The antibody Fv covered a patch of helix, strand and loop on a Shewanella protein of the arsenate reductase family, where acidic and basic side chains lie among hydrophobic ones. Every structure and binding outcome here came from computation, and none from experiment.

Target: MPQCEQNQCVPTAPRDRSIILTLFGIKNCDTVRKARKWIETHQLSVNFHDFREDGLAEKDLQHWCQIAGWETVFNKRSTSFRALSDADKANIDQAKAIQLMLTHPTLIKRPVLVVGEQVLVGFNEAEYKKAFSL

Starting Fv: VH: QVQLVQSGAEVKKPGASVKVSCKASGYTFTGSVYHWVRQAPGQGLEWMGRINPLYNIIKYAPRLQDRVTMTRDTSTSTVYMELSSLRSEDTAVYYCASINRTSAYWGQGTTVTVSS VL: DVVMTQSPLSLPVTLGQPASISCKSSQSLLKNDGLRGLNWFQQRPGQSPRRLIYQVSVRDPGVPDRFSGSGSGTDFTLKISRVEAEDVGVYYCLQILPNQSLFGQGTRLEIK

Predicted structure:
Amino acid sequence: MPQCEQNQCVPTAPRDRSIILTLFGIKNCDTVRKARKWIETHQLSVNFHDFREDGLAEKDLQHWCQIAGWETVFNKRSTSFRALSDADKANIDQAKAIQLMLTHPTLIKRPVLVVGEQVLVGFNEAEYKKAFSL
Amino acid sequence: QVQLVQSGAEVKKPGASVKVSCKASGYTFTGSVYHWVRQAPGQGLEWMGRINPLYNIIKYAPRLQDRVTMTRDTSTSTVYMELSSLRSEDTAVYYCASINRTSAYWGQGTTVTVSS
Amino acid sequence: DVVMTQSPLSLPVTLGQPASISCKSSQSLLKNDGLRGLNWFQQRPGQSPRRLIYQVSVRDPGVPDRFSGSGSGTDFTLKISRVEAEDVGVYYCLQILPNQSLFGQGTRLEIK
């Protein structure tokens, strides 16, 4: 029998949000190292996902792009972008950006932090403090 | 959707080599880490190694590292496992698996029989 | 060497009853970064294995919520809250480590 019967205070069954707070990146990247050190200093529990060791799921890219916008996730200022062919650089939309990032993960602005429903791109201490309620 | 199609069954003599292929279809070839796992008749699963084909990062099971070689061909979306100096104990079904954070797909398995 | 030990090896269960499978590592695992960590797989008779759980407790898409994983350190558990006929098969834990991976021996789940 639900409490607060009158109102919709019904506690739902636990939502299947086996949410593991995850920091994505490449281990040796400077901004990734800074973010990992900040997390460690604040004694936070965050899983680190290394694109080289652990791969890169298309569904993760789709999620980040849906939440943060593909132009925020996609790093047009990288040397990896400059090395792309002219055909690859032309007419980039979300779908094309995702395919390019799957084959060239250095095109992803790093790190990517997933906290609940938030996706933070790049390391920004103020944004991280807000995301962790610090 | 990722599909993993492995090469067909093989019968080998002791001392020979076998090379099993695993062809992935779809976008996830470069986004996944591929594992090779074998299962001898009536036995459990044994991990043989893994490859990230984008970076050619390979790890082998220590017990097999002297006999197993994993390679890939990104142009055909295919990973390979070669096992040399075959013994009767290598008789097994050999699986490839494409594993990433949000999904894991397995090939249909390749039966390798080693007999004199 | 790290050894993954499952118990029980054979698990007869009445339909509709819970089941619990243990997987123990001989060494404590300090981090479960990335896909490294404890995974659970199901192999139905005559089929390829299928992942149920990764990172100790995260269900794969399409895996029923009657399956749950838990544990830390050296001790990990797969639970089935209510066994159904399609759950018959062998269950394996897999520990993905930086330089290798290790399966447990498997637990055969049977309907009694």

Numbering runs sequentially along each chain. Binder residues carry VH or VL, and all others are the target's. The incumbent is the best design so far.

Round 1 tried VH I57H/T102Y, where the isoleucine had rested on R52 and the threonine on A57. Predicted recognition of the target was better, and the variant became the incumbent. VH H57 hydrogen-bonded to E53, while VH Y102 lay across A57, K59 and D60 and hydrogen-bonded to D60. Engaging these carboxylates probably helped, though neither mutation could be credited alone.

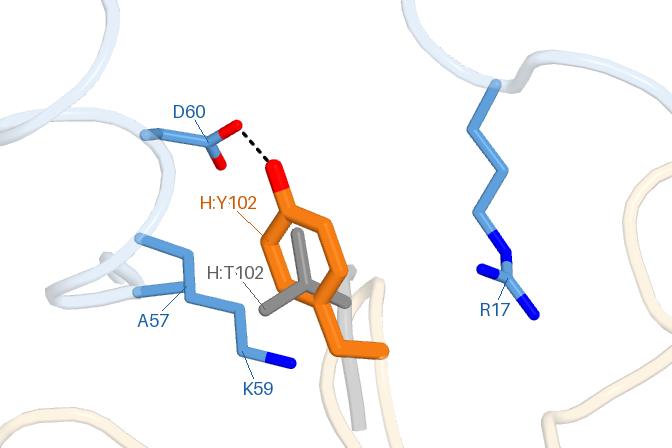
VH T102Y, with the old side chain gray, the new one orange, and target R17, A57, K59 and D60 blue. The close-ups each come from a single predicted structure, whose polar contacts are dashed; a bond that most other predictions lack is treated as absent in the text.

Round 2 combined VH N52Q with VL R36K/S57L/R59D. VH N52 had hydrogen-bonded to the F51 and R52 backbone, VL R36 had grazed F48, and the others had no steady partner. The modelled interface was plausibly more stable, and all four mutations were kept. VH Q52 lay against E53 and G55, VL K36 paired with E53, VL L57 met I19, and VL D59 bonded backbone to backbone with R15. The gain may have come from wider coverage and better-matched charges.

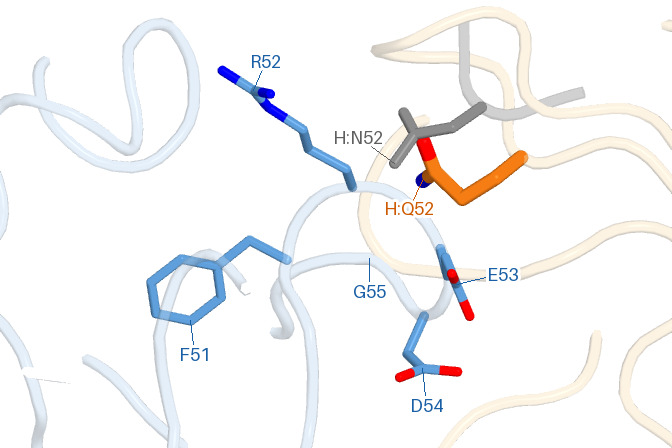
VH N52Q beside target F51, R52, E53, D54 and G55.

Round 3 paired VH H57I with VL D33I. The histidine had touched E53, and the aspartate had salt-bridged target R36 and bonded to the F48 backbone. The predicted effect on binding was negative, so the incumbent stayed. The pose shifted, with VH I57 against R52 and E53 and VL I33 lacking a partner. Losing the salt bridge was a plausible cause.

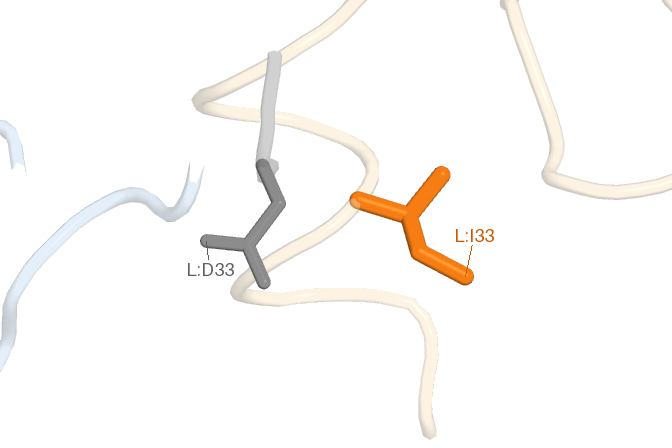
VL D33I, with the old binder laid onto the new pose and no target residue close enough to draw.

Round 4 tested VH Y102F with VL N32T/D33T/L57G. The tyrosine had spanned R17, A57, K59 and D60, while VL N32 had contacted N47, VL D33 had held R36 and F48, and VL L57 had touched I19. Computed against the incumbent, the outcome was negative for binding. In a shifted pose, VH F102 kept most of its packing, but both threonines lacked partners and VL G57 only brushed R15. The weakened VL grip seemed the likelier cost.

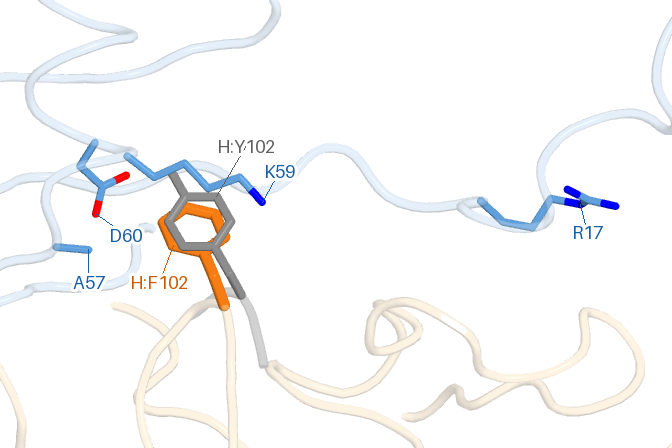
VH Y102F among target R17, A57, K59 and D60.

Round 5 made VH G31L/Y55V and VL N32A/P61W. VH Y55 had lain on R52 and P105, and VL N32 had bonded to N47. The glycine had only skimmed D54 through A57, and the proline R17. The set rendered the binder far less potent in predicted binding and was dropped. The pose moved, and although VH L31 reached L102, VH V55 lost P105, perhaps being too short to replace the ring.

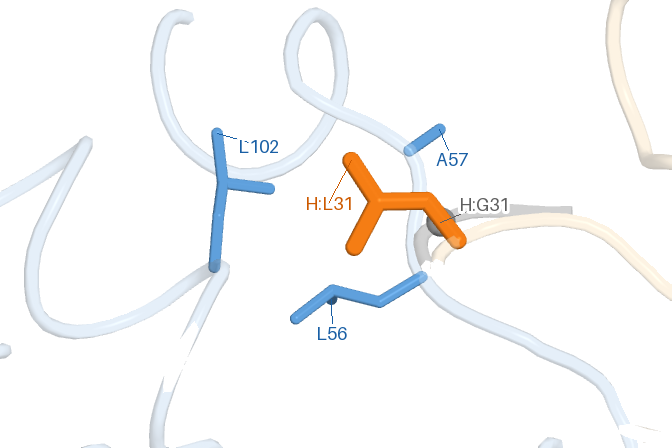
VH G31L near target L56, A57 and L102.

Round 6 took VH Y102F alone, removing the hydroxyl from a tyrosine that had hydrogen-bonded to D60. Modelled recognition was intact, and the incumbent was retained. The phenylalanine lost that bond and the R17 contacts but still covered A57, K59 and D60, suggesting that the ring mattered more than its hydroxyl.

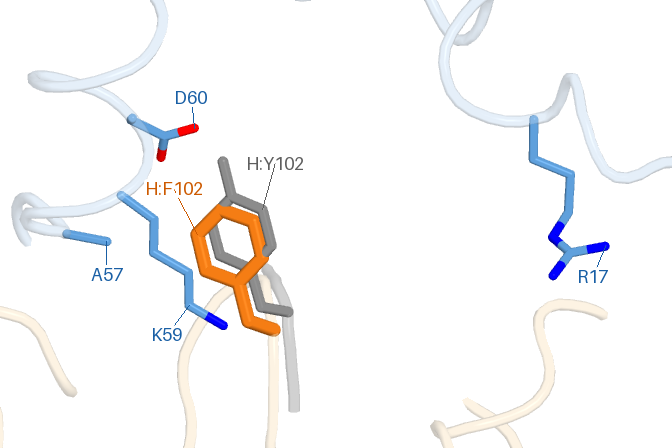
VH Y102F beside target R17, A57, K59 and D60.

Round 7 tried VL N32F/Y54F. The asparagine had bonded through its backbone to N47, and the framework tyrosine had leaned on I20. The predicted interface was plausibly as stable as before, and neither mutation was adopted. Both contacts survived, presumably because neither needed the polar groups removed.

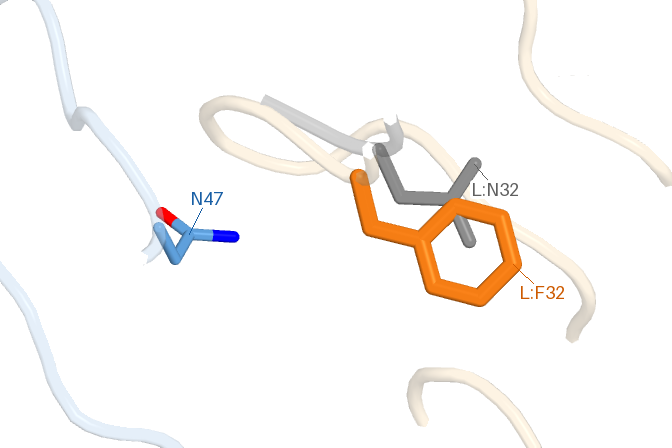
VL N32F next to target N47.

Round 8 introduced VH T30I/L54F and VL K31Y/L35F. VH L54 had sat on P105, and VL L35 had held D54 through packing and a backbone bond. The other two had made only glancing contact. The computed effect on binding was strongly negative, and the set was discarded. The pose shifted: VH I30 met T103, VH F54 covered H104 through T106, VL F35 traded D54 for N47, and VL Y31 found no partner. The added bulk may have unseated the Fv.

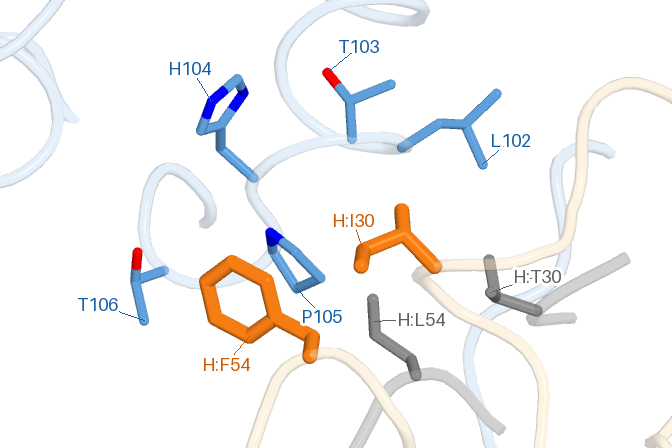
VH T30I/L54F along target L102, T103, H104, P105 and T106.

Round 9 made VH I99E, at a CDR-H3 position with no steady target contact. Against the incumbent, the computed outcome was positive for binding, and the mutation was carried forward. The glutamate had no steady partner either, so its own contacts did not explain the gain. Elsewhere, VH G31 bonded to L56, and VH R50 and VH K59 engaged E53, while VL bonds to N47 and F48 lapsed. The effect was possibly indirect.

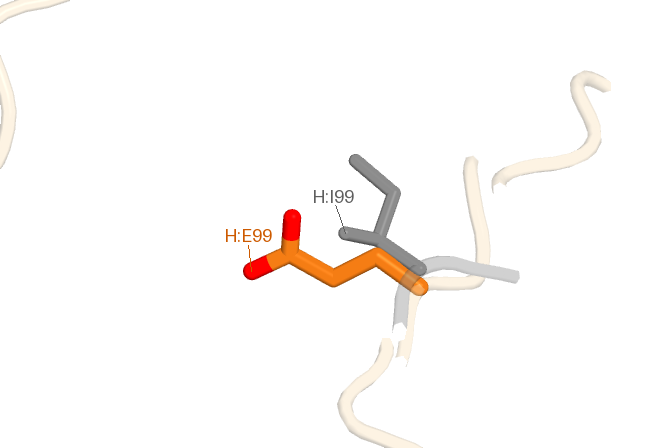
VH I99E, with no target residue close enough to draw.

Round 10 joined VH R50F with VL P61L. The arginine had salt-bridged D54 and bonded to the E53 backbone, whereas the proline had no lasting contact. The pair left the binder far less potent in modelled binding and was rejected. VH F50 merely rested on E53, and VL L61 stayed unengaged. The likely problem was a nonpolar ring replacing a positive charge at an acidic patch.

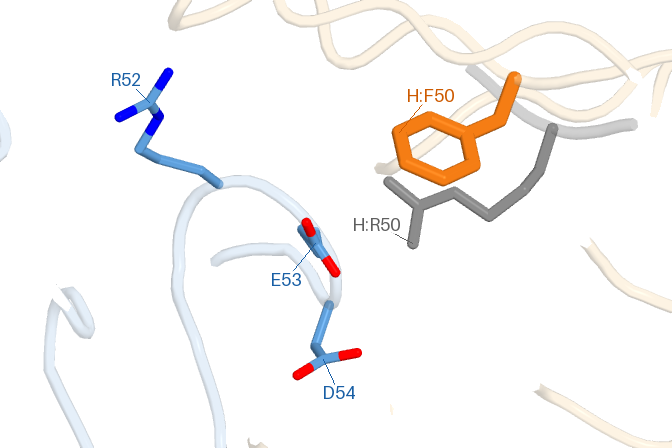
VH R50F facing target R52, E53 and D54.

Round 11 restored two starting residues with VH H57I/Y102T. The histidine had touched E53, and the tyrosine R17, A57, K59 and D60. Predicted recognition was far poorer, so the incumbent stood. VH I57 still packed against R52 and E53, but VH T102 scarcely reached the target. That pointed to the missing ring, without isolating it.

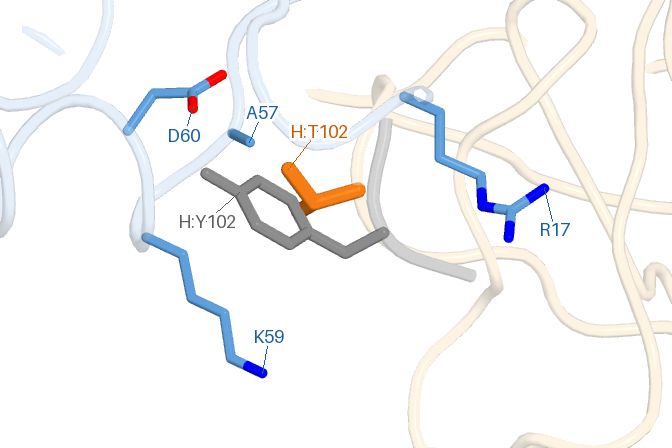
VH Y102T near target R17, A57, K59 and D60.

Round 12 tested VH R101D. The arginine had lain against F24 and H49, salt-bridged D60 and bonded through its backbone to R17. The modelled interface was plausibly less stable, and the arginine stayed. VH D101 paired with R17 and hydrogen-bonded to H49, but sat close to D60. Charge repulsion and lost packing probably outweighed the new bonds.

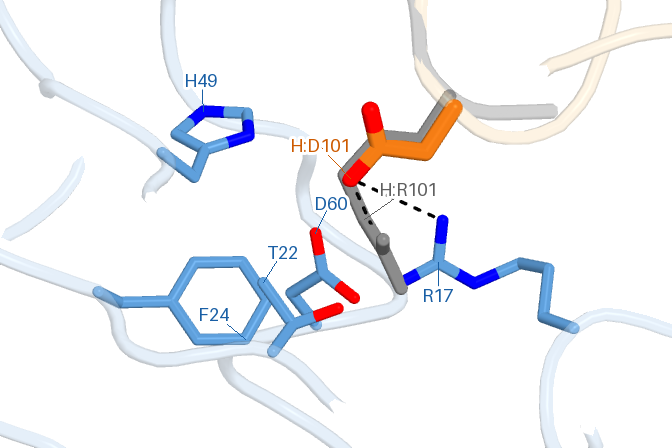
VH R101D among target R17, T22, F24, H49 and D60.

Round 13 applied VH Y102F to the current incumbent, whose tyrosine still bonded to D60. The predicted effect on binding was neutral, and tyrosine remained. Phenylalanine kept the packing against R17, A57, K59 and D60, again implying a dispensable hydroxyl.

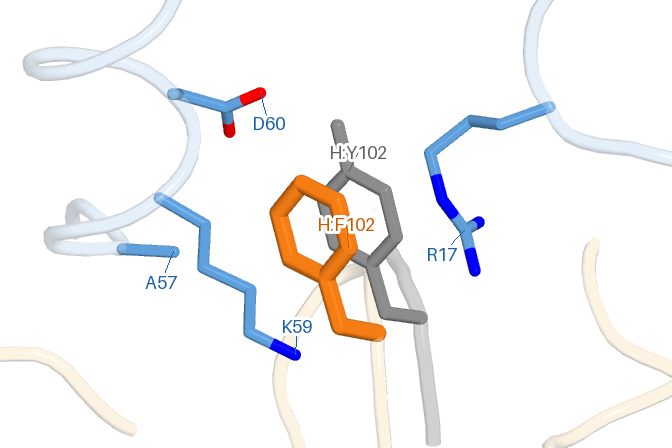
VH Y102F with target R17, A57, K59 and D60.

Round 14 combined VH R101F with VL D59R. The arginine had engaged R17, F24, H49 and D60, and the aspartate had touched R15. The computed outcome was strongly negative for binding relative to the incumbent. VH F101 met T22 and F24 but offered D60 no charge, VL R59 lost R15, and VH Y102 loosened. Poorer charge matching at both sites was a reasonable explanation.

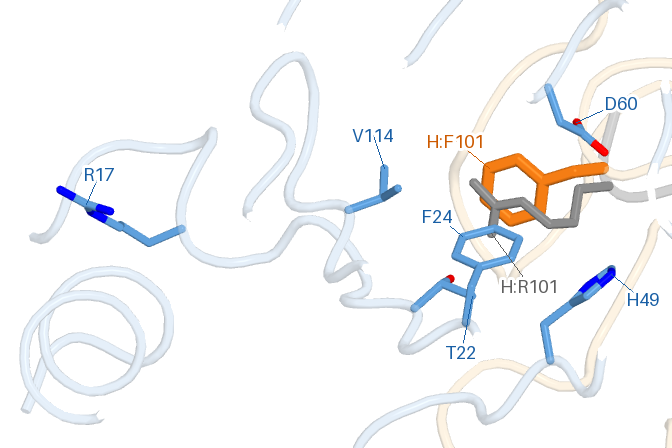
VH R101F near target R17, T22, F24, H49 and D60.

Round 15 made VH G31H/Y102R and VL D33W/L35M. The glycine had bonded to the L56 backbone, the tyrosine had covered R17, A57, K59 and D60, the aspartate had paired with target R36, and the leucine had grazed N47. These mutations rendered the binder less potent in predicted binding and were not kept. VH H31 reached L102, VH R102 salt-bridged D60, VL W33 spread over a patch including I39 and F48, and VL M35 found no partner. However, the pose shifted and CDR-H2 lost P105, which may have outweighed those additions.

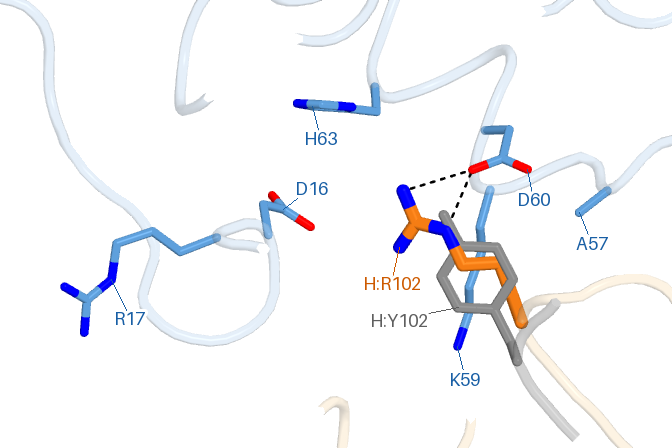
VH Y102R among target R17, A57, K59, D60 and H63.

The best design came from round 9 and was predicted to bind far better than the start. It carried VH N52Q/I57H/I99E/T102Y and VL R36K/S57L/R59D.

Final Fv: VH: QVQLVQSGAEVKKPGASVKVSCKASGYTFTGSVYHWVRQAPGQGLEWMGRIQPLYNHIKYAPRLQDRVTMTRDTSTSTVYMELSSLRSEDTAVYYCASENRYSAYWGQGTTVTVSS VL: DVVMTQSPLSLPVTLGQPASISCKSSQSLLKNDGLKGLNWFQQRPGQSPRRLIYQVLVDDPGVPDRFSGSGSGTDFTLKISRVEAEDVGVYYCLQILPNQSLFGQGTRLEIK

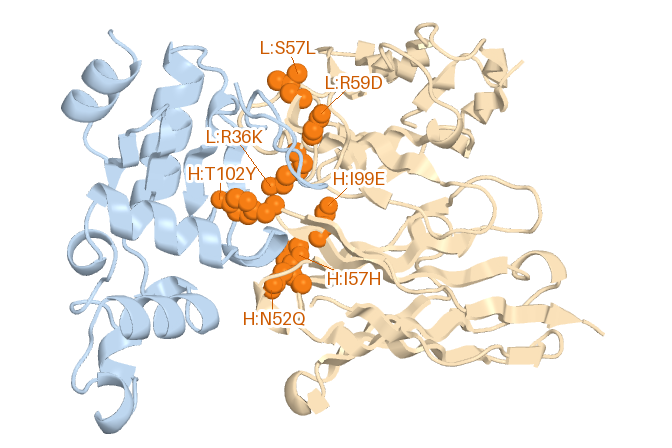
The final complex, with the target pale blue, the binder pale orange, and side chains that differ from the start as orange spheres.

Against this target, the predictions favored matched charges supported by packing. In CDR-H3, that meant arginine at VH 101, lying on F24 and H49 and pairing with D60, and an aromatic ring at VH 102, either tyrosine or phenylalanine. Glutamate was preferred to isoleucine at VH 99 despite lacking steady contact.

The other preferences rested on combined mutations and were less certain. The acidic E53 and D54 suited basic VH R50 and polar VH Q52 and VH H57, while P105 suited the hydrophobic surfaces of VH L54 and VH Y55. Target R36 and R15 suited aspartates at VL 33 and VL 59, and I19 a leucine at VL 57. The predictions disfavored removing or reversing these charges, shrinking the aromatic anchors, and adding several bulky side chains at once around the rim.